Reshaping a nanobody against a MerR family regulator

An aspartate carries its negative charge amid the leucines of one helix in the target, a MerR family transcriptional regulator from Lactobacillus. The binder is a nanobody, numbered sequentially along its chain rather than by an antibody scheme. All structures and binding effects here are computed estimates that await experimental confirmation.

Target: MPTKKLLSISEFAKIAQTTRRTLIFYDQKDIFKPAKIAKNGYRYYSYGQLYQIGFILGLRDLGLSVEEIKDYLSDDSSDALNKKLIP

Starting binder: EVQLVESGGGLVQPGGSLRLSCAASGRTDDYSLMGWYRQAPGKGRELVAGIPDPGPYTGYADSVKGRFTISRDNAKNTLYLQMNSLRPEDTAVYYCAFIGPRMHEAYFNRHIYWGQGTLVTVSS

The two are predicted to dock like this:
């Protein structure tokens, strides 16, 4: 049975074309959380999260602040995220 | 692939108005992340306005706040930029942008698709 592989923060940042610092910041701001935090405190992310981080970074590209993104992601009327945009 | 077709650029006097349009096609599933960028001679390309779907969340560069209005018609996948009170400093090539995954990607690899650009010249 295949197991879901988790990515280290460094591996995930590289694929998502962002930085460890950004991912830690987004975790701290509760706009993008790791899939798992190991007992040693290290953050791990899944391949399934690549769509969501890409979308969040796109919102930044369009000029939304972190607080606006947080509000956007919290808004139940947001069809794009509420329907889990198909990768 | 995404196709972006821009229109509405031209020559206008200071204080004038123009309305830019951008028709998006080539995908049926998601045009959520769209915006306008511009590039003045000798400068880098900069965000003018962004409008993720759904509203009301819009982003504007400080230099255009109160003068420019971004909007979209989701039924037609068309993006608009109403530009009022134009100044010579607004002279630039304006680009429609869509931000999304490349068609062949197994995951969201953020990519910006650009139109060909439409020139706006503000001069007396």
């Amino acid at each position: 049975m295949p197991t879901k592989k988790l990515l280290s923060i460094s591996e995930f940042a590289k694929i998502a074309q962002t930085t460890r610092r950004t991912l830690i910041f987004y975790d701290q701001k509760d706009i993008f959380k790791p899939a798992k935090i190991a007992k040693n405190g290290y953050r791990y992310y899944s391949y399934g999260q690549l769509y969501q981080i890409g979308f969040i970074l796109g919102l930044r590209d369009l000029g939304l602040s972190v607080e606006e993104i947080k509000d956007y992601l919290s808004d139940d009327s947001s069809d794009a995220l509420n329907k889990k945009l198909i990768p | 692939e995404v196709q972006l077709v821009e229109s509405g650029g031209g020559l206008v006097q200071p204080g004038g108005s123009l309305r830019l349009s951008c028709a998006a096609s080539g995908r049926t599933d998601d045009y959520s992340l769209m915006g306008w960028y511009r590039q003045a001679p000798g400068k880098g390309r900069e965000l003018v306005a962004g409008i993720p779907d759904p509203g009301p969340y819009t982003g504007y560069a400080d230099s255009v706040k109160g003068r420019f209005t971004i909007s979209r018609d989701n039924a037609k996948n068309t993006l608009y930029l109403q530009m009022n009170s134009l100044r010579p400093e607004d002279t630039a090539v304006y680009y429609c942008a869509f931000i999304g995954p490349r068609m062949h990607e197994a995951y969201f690899n953020r990519h910006i698709y650009w139109g060909q650009g439409t020139l706006v010249t503000v001069s007396s």

Every swap is made in the binder, on the working design, meaning the best one so far.

1. How does binding shift, if at all, with p.Thr58Leu? Result: predicted binding shifts sharply downward. Thr58 in CDR2 only grazes target Glu68, and with leucine no reliable pose emerges. So faint a contact does not explain the loss.

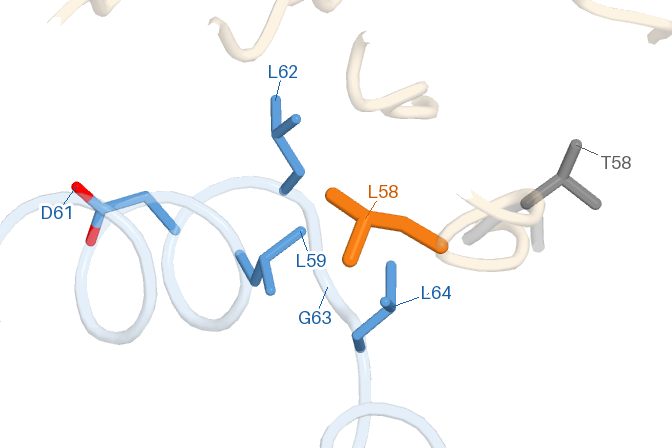
p.Thr58Leu laid onto the earlier pose near target Leu59, Leu62 and Leu64, with the old side chain gray, the new one orange and target residues blue. Throughout, dashed lines are the polar contacts of just the one model drawn; some don't hold up in repeat predictions, and the text doesn't count them.

2. Does p.Arg110Lys tend to improve or spoil binding? Result: it is predicted to spoil it badly. Arg110 in CDR3 lies against target Leu57 and forms a salt bridge with target Asp61. Lysine keeps the charge but yields no dependable pose, suggesting that arginine's reach and broad guanidinium group matter.

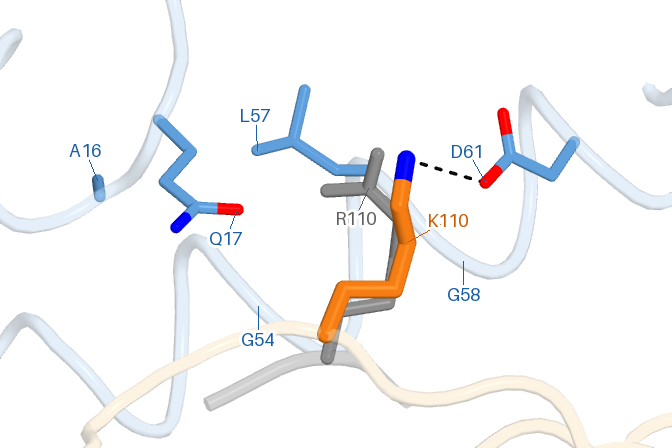
p.Arg110Lys with target Leu57 and Asp61.

3. Is p.Ser32Ile an improvement on the working design? Result: no, it is a large predicted step backward. Ser32 in CDR1 has no lasting target contact, and the variant cannot be placed with confidence. The contacts offer no explanation, though a branched side chain might disturb the loop.

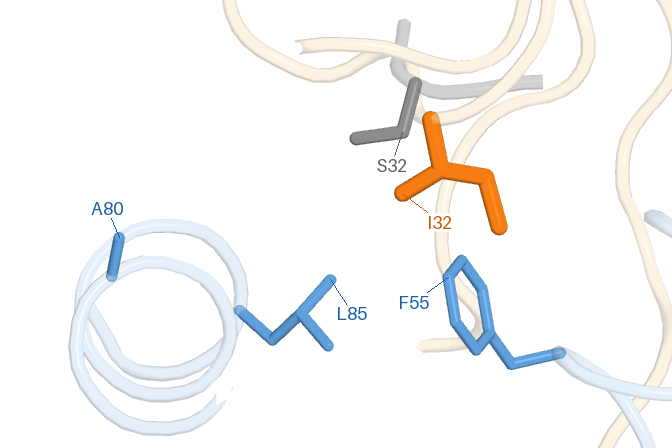
p.Ser32Ile with target Phe55 and Leu85.

4. Would p.Phe108Leu count as affinity-maturing? Result: no, computed affinity erodes severely. Phe108 in CDR3 covers target Tyr51, Gly54 and Phe55, while the leucine variant finds no convincing pose. Glycine leaves a hollow on a helix, and leucine here may be too small to fill it.

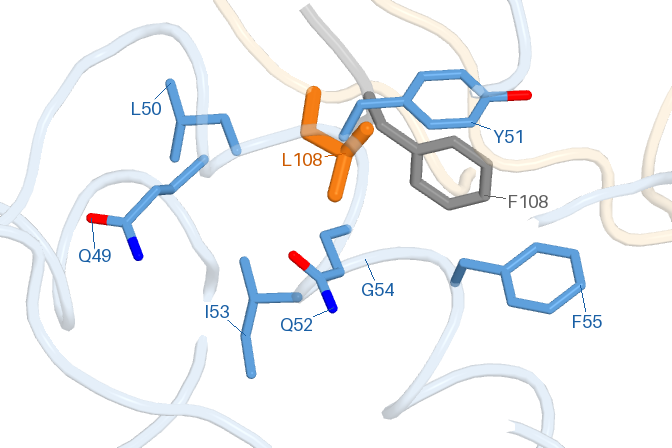
p.Phe108Leu laid onto the earlier pose, with target Tyr51, Gly54 and Phe55.

5. Would dropping p.Pro54Gly/p.Pro56Lys/p.Pro101Leu/p.Phe108Leu mean missing a better binder? Result: yes, it is predicted to bind better and becomes the working design. In CDR3, Leu101 covers target Tyr51, Gly54 and Phe55, which Pro101 never held. Leu108 moves to target Leu50 and Tyr51, its backbone hydrogen-bonding with target Ile15 and Gln17. In CDR2, the new glycine gives up target Tyr72 and Ser78, and position 56 still makes no stable contact. Leu101 plausibly takes over the job of Phe108, but no single swap can be credited.

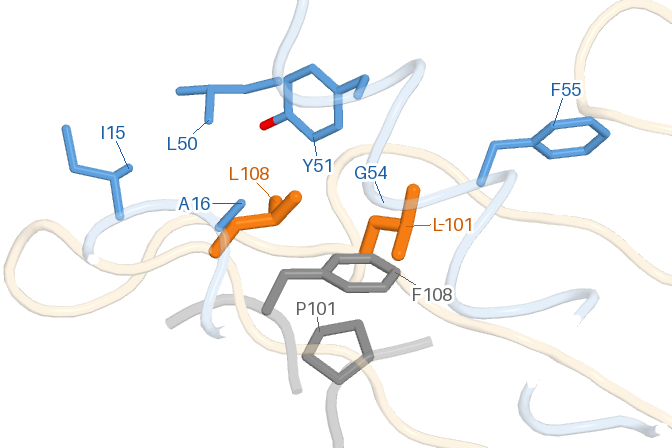
p.Phe108Leu and p.Pro101Leu, the old binder laid onto the new pose, with target Ile15, Leu50, Tyr51 and Phe55.

6. Which way does p.Ile112Leu move binding? Result: predicted binding stays about level, and Ile112 is kept. Both isomers rest against target Asp61 and Leu62, so this CDR3 position seems indifferent to where the side chain branches.

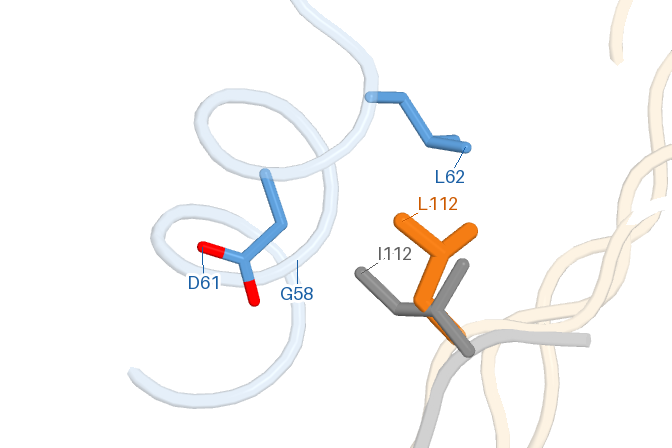
p.Ile112Leu with target Asp61 and Leu62.

7. Does p.Tyr107Leu help or harm binding? Result: it helps in the model and joins the working design. Tyr107 in CDR3 touches target Lys14, Ile15 and Gln17. Leucine keeps the latter two, while binder Pro52 regains target Tyr72. A medium-sized aliphatic group may fit beside Ile15 more comfortably than a ring.

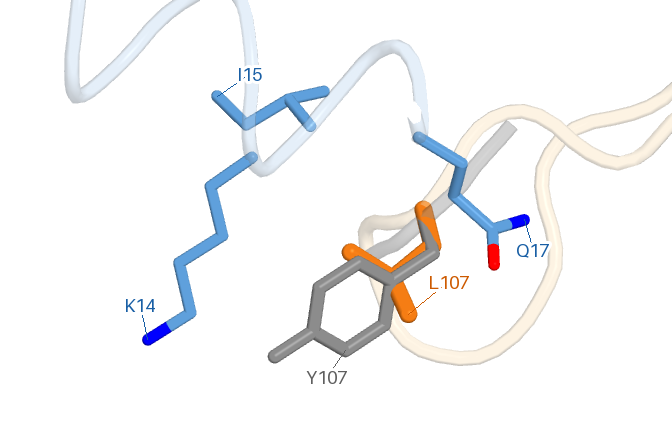
p.Tyr107Leu with target Lys14, Ile15 and Gln17.

8. Does p.Leu101Val improve on the working design? Result: no, it is a predicted step backward. Valine retains target Tyr51 and Gly54 but loses Phe55. The binder repositions, and its Leu33 and Leu47 leave target Leu62. Valine is probably too short to span the patch.

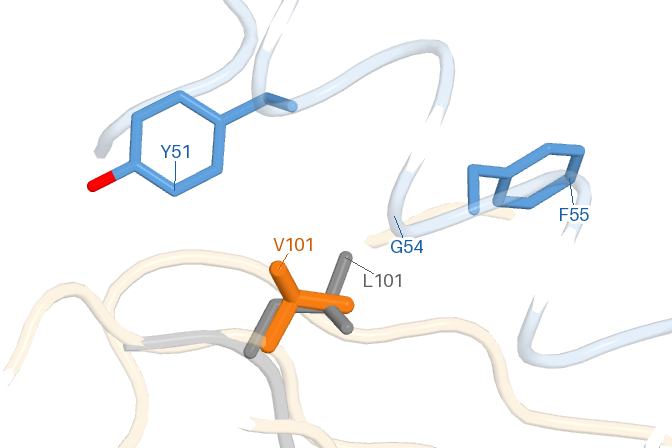
p.Leu101Val with target Tyr51, Gly54 and Phe55.

9. Would p.Tyr31Arg/p.Met34Val/p.Thr58Ile/p.Leu101Ile mature affinity? Result: no, modelled affinity erodes. Ile101 keeps leucine's partners, and Arg31 in CDR1 reaches target Tyr51, but positions 34 and 58 lose their faint contacts. The binder settles differently, parting its Leu47 from target Leu62 and its Pro52 from target Leu59. That lost hydrophobic contact may be the cost, though no one swap can be blamed.

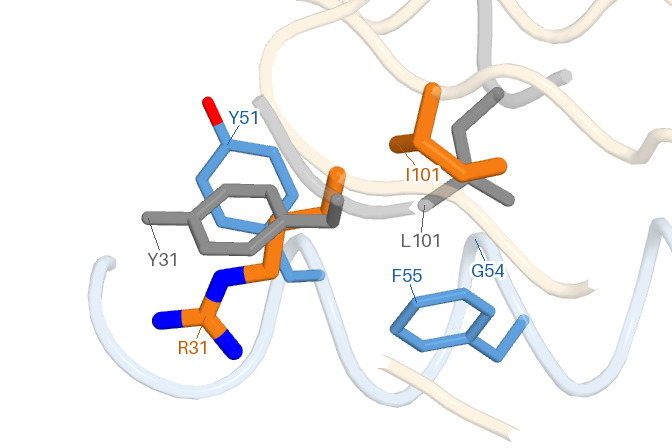
p.Tyr31Arg and p.Leu101Ile, the old binder laid onto the new pose, with target Tyr51 and Phe55.

10. Would dropping p.Tyr31Val/p.Leu33His/p.Asp53Thr/p.Leu107Gly mean missing a better binder? Result: no, predicted binding declines. In CDR1, His33 keeps target Phe55 and Leu59 but loses Gly58 and Leu62, and Val31 merely brushes target Tyr51. Gly107 hardly reaches target Ile15 and Gln17. Thr53 in CDR2 removes a like-charge pairing with target Asp79, but any relief appears outweighed.

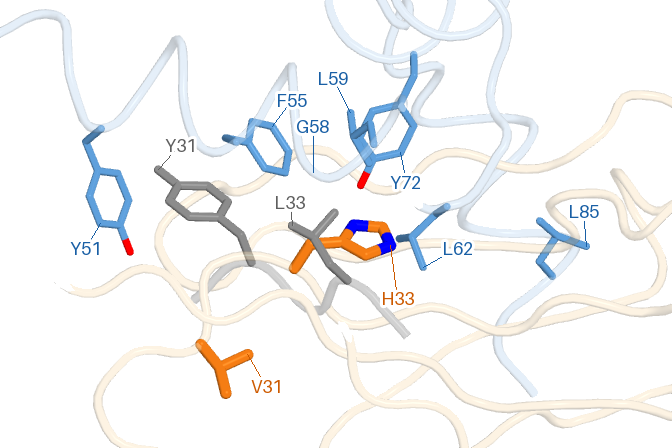
p.Leu33His and p.Tyr31Val with target Tyr51, Phe55, Leu59 and Leu62.

11. How does binding shift with p.Tyr31Val alone? Result: it shifts downward in the prediction. Tyr31 only skims target Lys84, and valine holds nothing. Yet the binder moves, taking its Pro52 off target Leu59 and Leu64. The effect seems indirect, perhaps through the shape of CDR1.

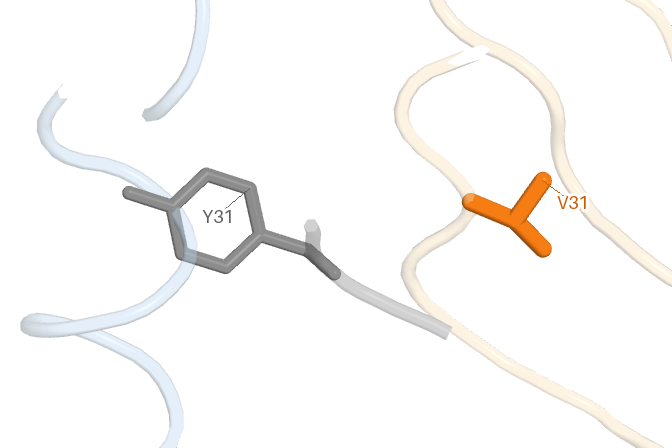
p.Tyr31Val, the old binder laid onto the new pose, with no target residue close enough to draw.

12. Does p.Asp29Pro/p.Leu33Tyr/p.Leu101Tyr/p.Arg110Lys tend to improve or spoil binding? Result: it spoils predicted binding severely. Tyr33 loses target Phe55 and Leu59. Tyr101 abandons target Tyr51 and Phe55 and hydrogen-bonds to target Asp61. Lys110 keeps the salt bridge but loses target Leu57, while position 29 in CDR1 stays uninvolved. Together the swaps appear to uncover hydrophobic surface that a new hydrogen bond cannot pay for.

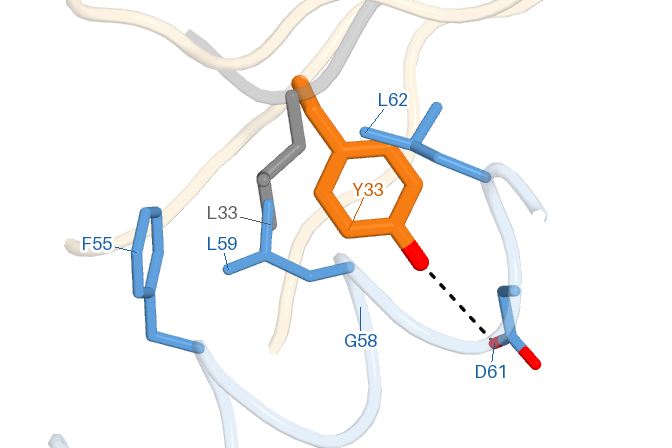
p.Leu33Tyr with target Phe55, Gly58, Leu59 and Leu62.

13. Is p.Thr58Leu an improvement on the present working design? Result: yes, a predicted improvement, and it is carried forward. Threonine only skirts target Leu64 and Glu68, whereas leucine meets target Leu81 in a rearranged complex. Binder Leu33 and Leu47 release target Leu62, framework Tyr37 takes up target Leu62 and Leu64, and binder Asp30 gains target Tyr51. The same swap scuttled the pose in variant 1, so its value seems to depend on the changes adopted since.

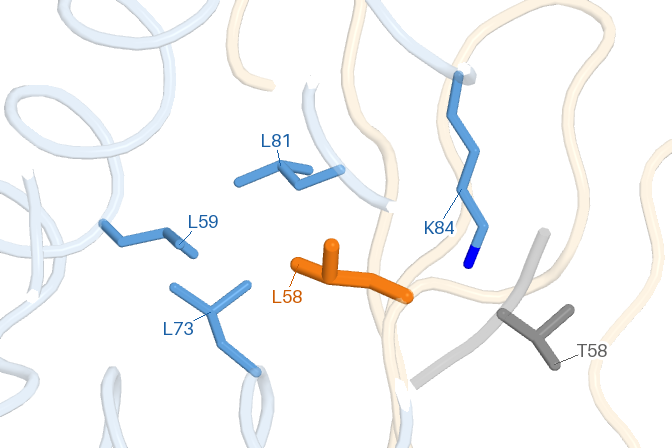
p.Thr58Leu, the old binder laid onto the new pose, with target Leu73, Leu81 and Lys84.

14. Is p.Ser32Ile/p.Leu33Ala/p.Ile99Leu/p.Met103Phe affinity-maturing? Result: no, computed affinity falls steeply. Ile32 gains target Phe55 and Leu85, and Phe103 in CDR3 adds target Ile15 to Leu50. However, Ala33 scarcely reaches target Phe55 and Leu59, and Leu99 in CDR3 loses both. Binder Asp30 and Tyr31 also leave target Tyr51. Gains at the edge apparently cannot offset a loosened centre.

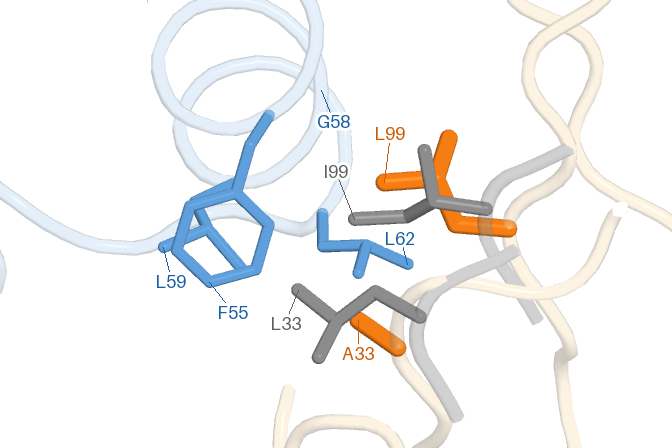
p.Ile99Leu and p.Leu33Ala with target Phe55, Gly58, Leu59 and Leu62.

15. Would dropping p.Pro52Phe/p.Ile99Glu/p.Leu107Thr/p.Ile112Leu mean missing a better binder? Result: no, predicted binding declines sharply. Phe52 in CDR2 adds target Phe55 and Leu59, but Thr107 loses target Ile15 and Leu112 disengages. Glu99 trades isoleucine's hold on target Phe55, Gly58, Leu59 and Leu62 for a negative charge near target Asp61. That repulsion is a likely culprit, though it is not tested alone.

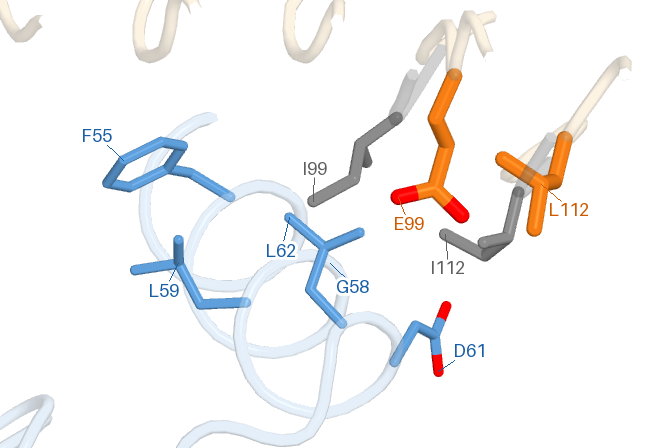
p.Ile99Glu and p.Ile112Leu with target Phe55, Asp61 and Leu62.

16. What does p.Pro52Glu do to binding? Result: modelled binding shifts downward. Proline sits against target Leu85, while glutamate only brushes target Phe55 and Tyr72. The binder moves, and its framework Leu47 loses target Tyr72. A carboxylate probably suits these nonpolar surroundings poorly.

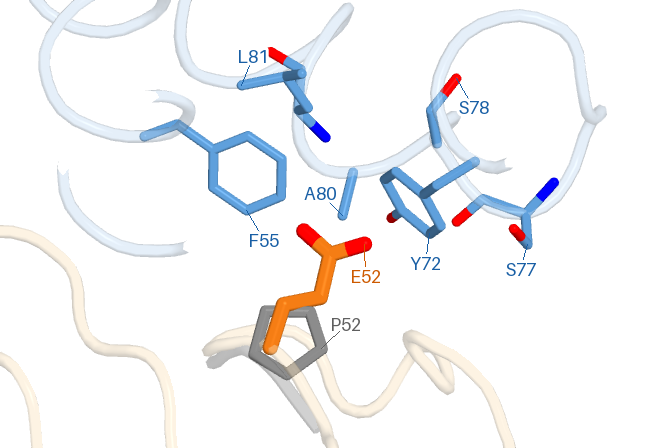
p.Pro52Glu, the old binder laid onto the new pose, with target Phe55, Tyr72 and Leu81.

17. Does p.Asp30Glu/p.Tyr31Gln/p.Leu33Phe/p.Leu101Phe help or harm binding? Result: it is predicted to harm it greatly. Glu30 loses aspartate's hydrogen bond to target Tyr51, and Gln31 keeps that tyrosine but loses target Pro87. Both phenylalanines retain the leucines' partners, yet framework contacts with target Leu62, Leu64 and Tyr72 are thinned as the binder moves. The bulkier rings may prop the surfaces apart, but the swaps cannot be separated.

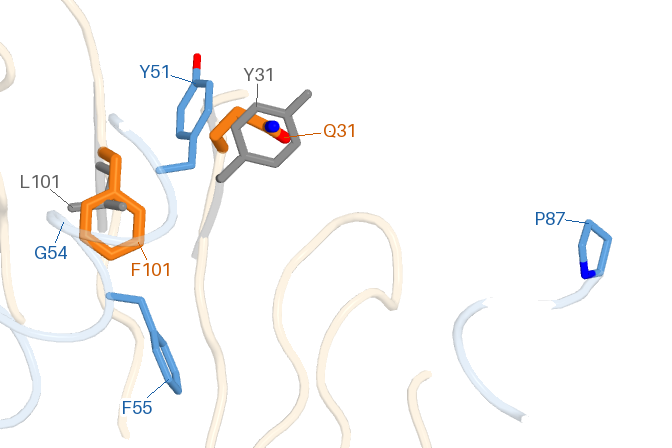
p.Leu101Phe and p.Tyr31Gln with target Tyr51, Phe55 and Pro87.

18. Does p.Arg102Tyr improve on the working design? Result: no, it is a predicted step backward. Arg102 in CDR3 makes no persistent contact, and tyrosine only grazes target Tyr51. Binder Leu58 gains target Tyr72, but binder Asp30 no longer nestles against target Tyr51. These small changes do not clearly explain the decline.

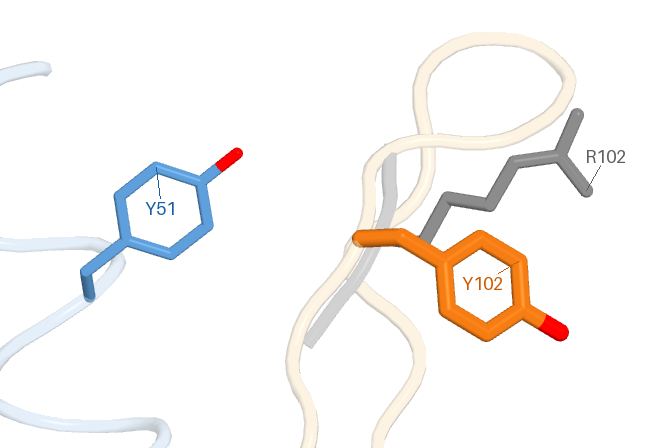
p.Arg102Tyr with target Tyr51.

The best design overall is variant 13, carrying p.Pro54Gly/p.Pro56Lys/p.Thr58Leu/p.Pro101Leu/p.Tyr107Leu/p.Phe108Leu. It is predicted to bind far better than the starting nanobody, with a confidently modelled interface.

Final binder: EVQLVESGGGLVQPGGSLRLSCAASGRTDDYSLMGWYRQAPGKGRELVAGIPDGGKYLGYADSVKGRFTISRDNAKNTLYLQMNSLRPEDTAVYYCAFIGLRMHEALLNRHIYWGQGTLVTVSS

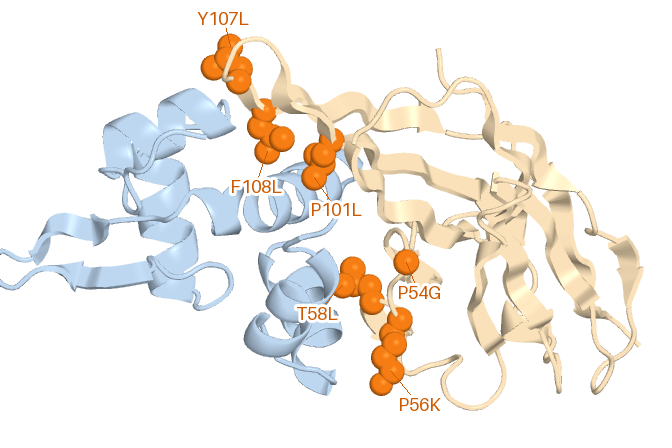
The whole final complex, target pale blue and binder pale orange, with side chains that differ from the start as orange spheres.

For this target, the predictions favor aliphatic side chains along the helix running from Leu50 to Leu62. Binder Leu101 spans target Tyr51, Gly54 and Phe55, while binder Leu33 and Ile99 cover target Phe55 and Leu59. Binder Ile112 and framework Tyr37 and Trp114 gather around target Leu62. At one flank, binder Leu107 and Leu108 meet target Ile15 and Leu50. At the other, binder Leu58 and Pro52 meet target Leu81 and Leu85.

The favored polar partners are binder Arg110 for target Asp61, binder Asp30 for target Tyr51, and the backbone of binder Leu108 for target Ile15 and Gln17.

The predictions argue against lysine at binder position 110, valine at 31 or 101, and glutamate at 52. With less certainty, since they appear only in combinations, they also disfavor an acid at 99 and aromatic rings at 33 or 101. Leucine at 58 or 108 is favored only alongside other changes, so each swap needs judging in the design that will carry it.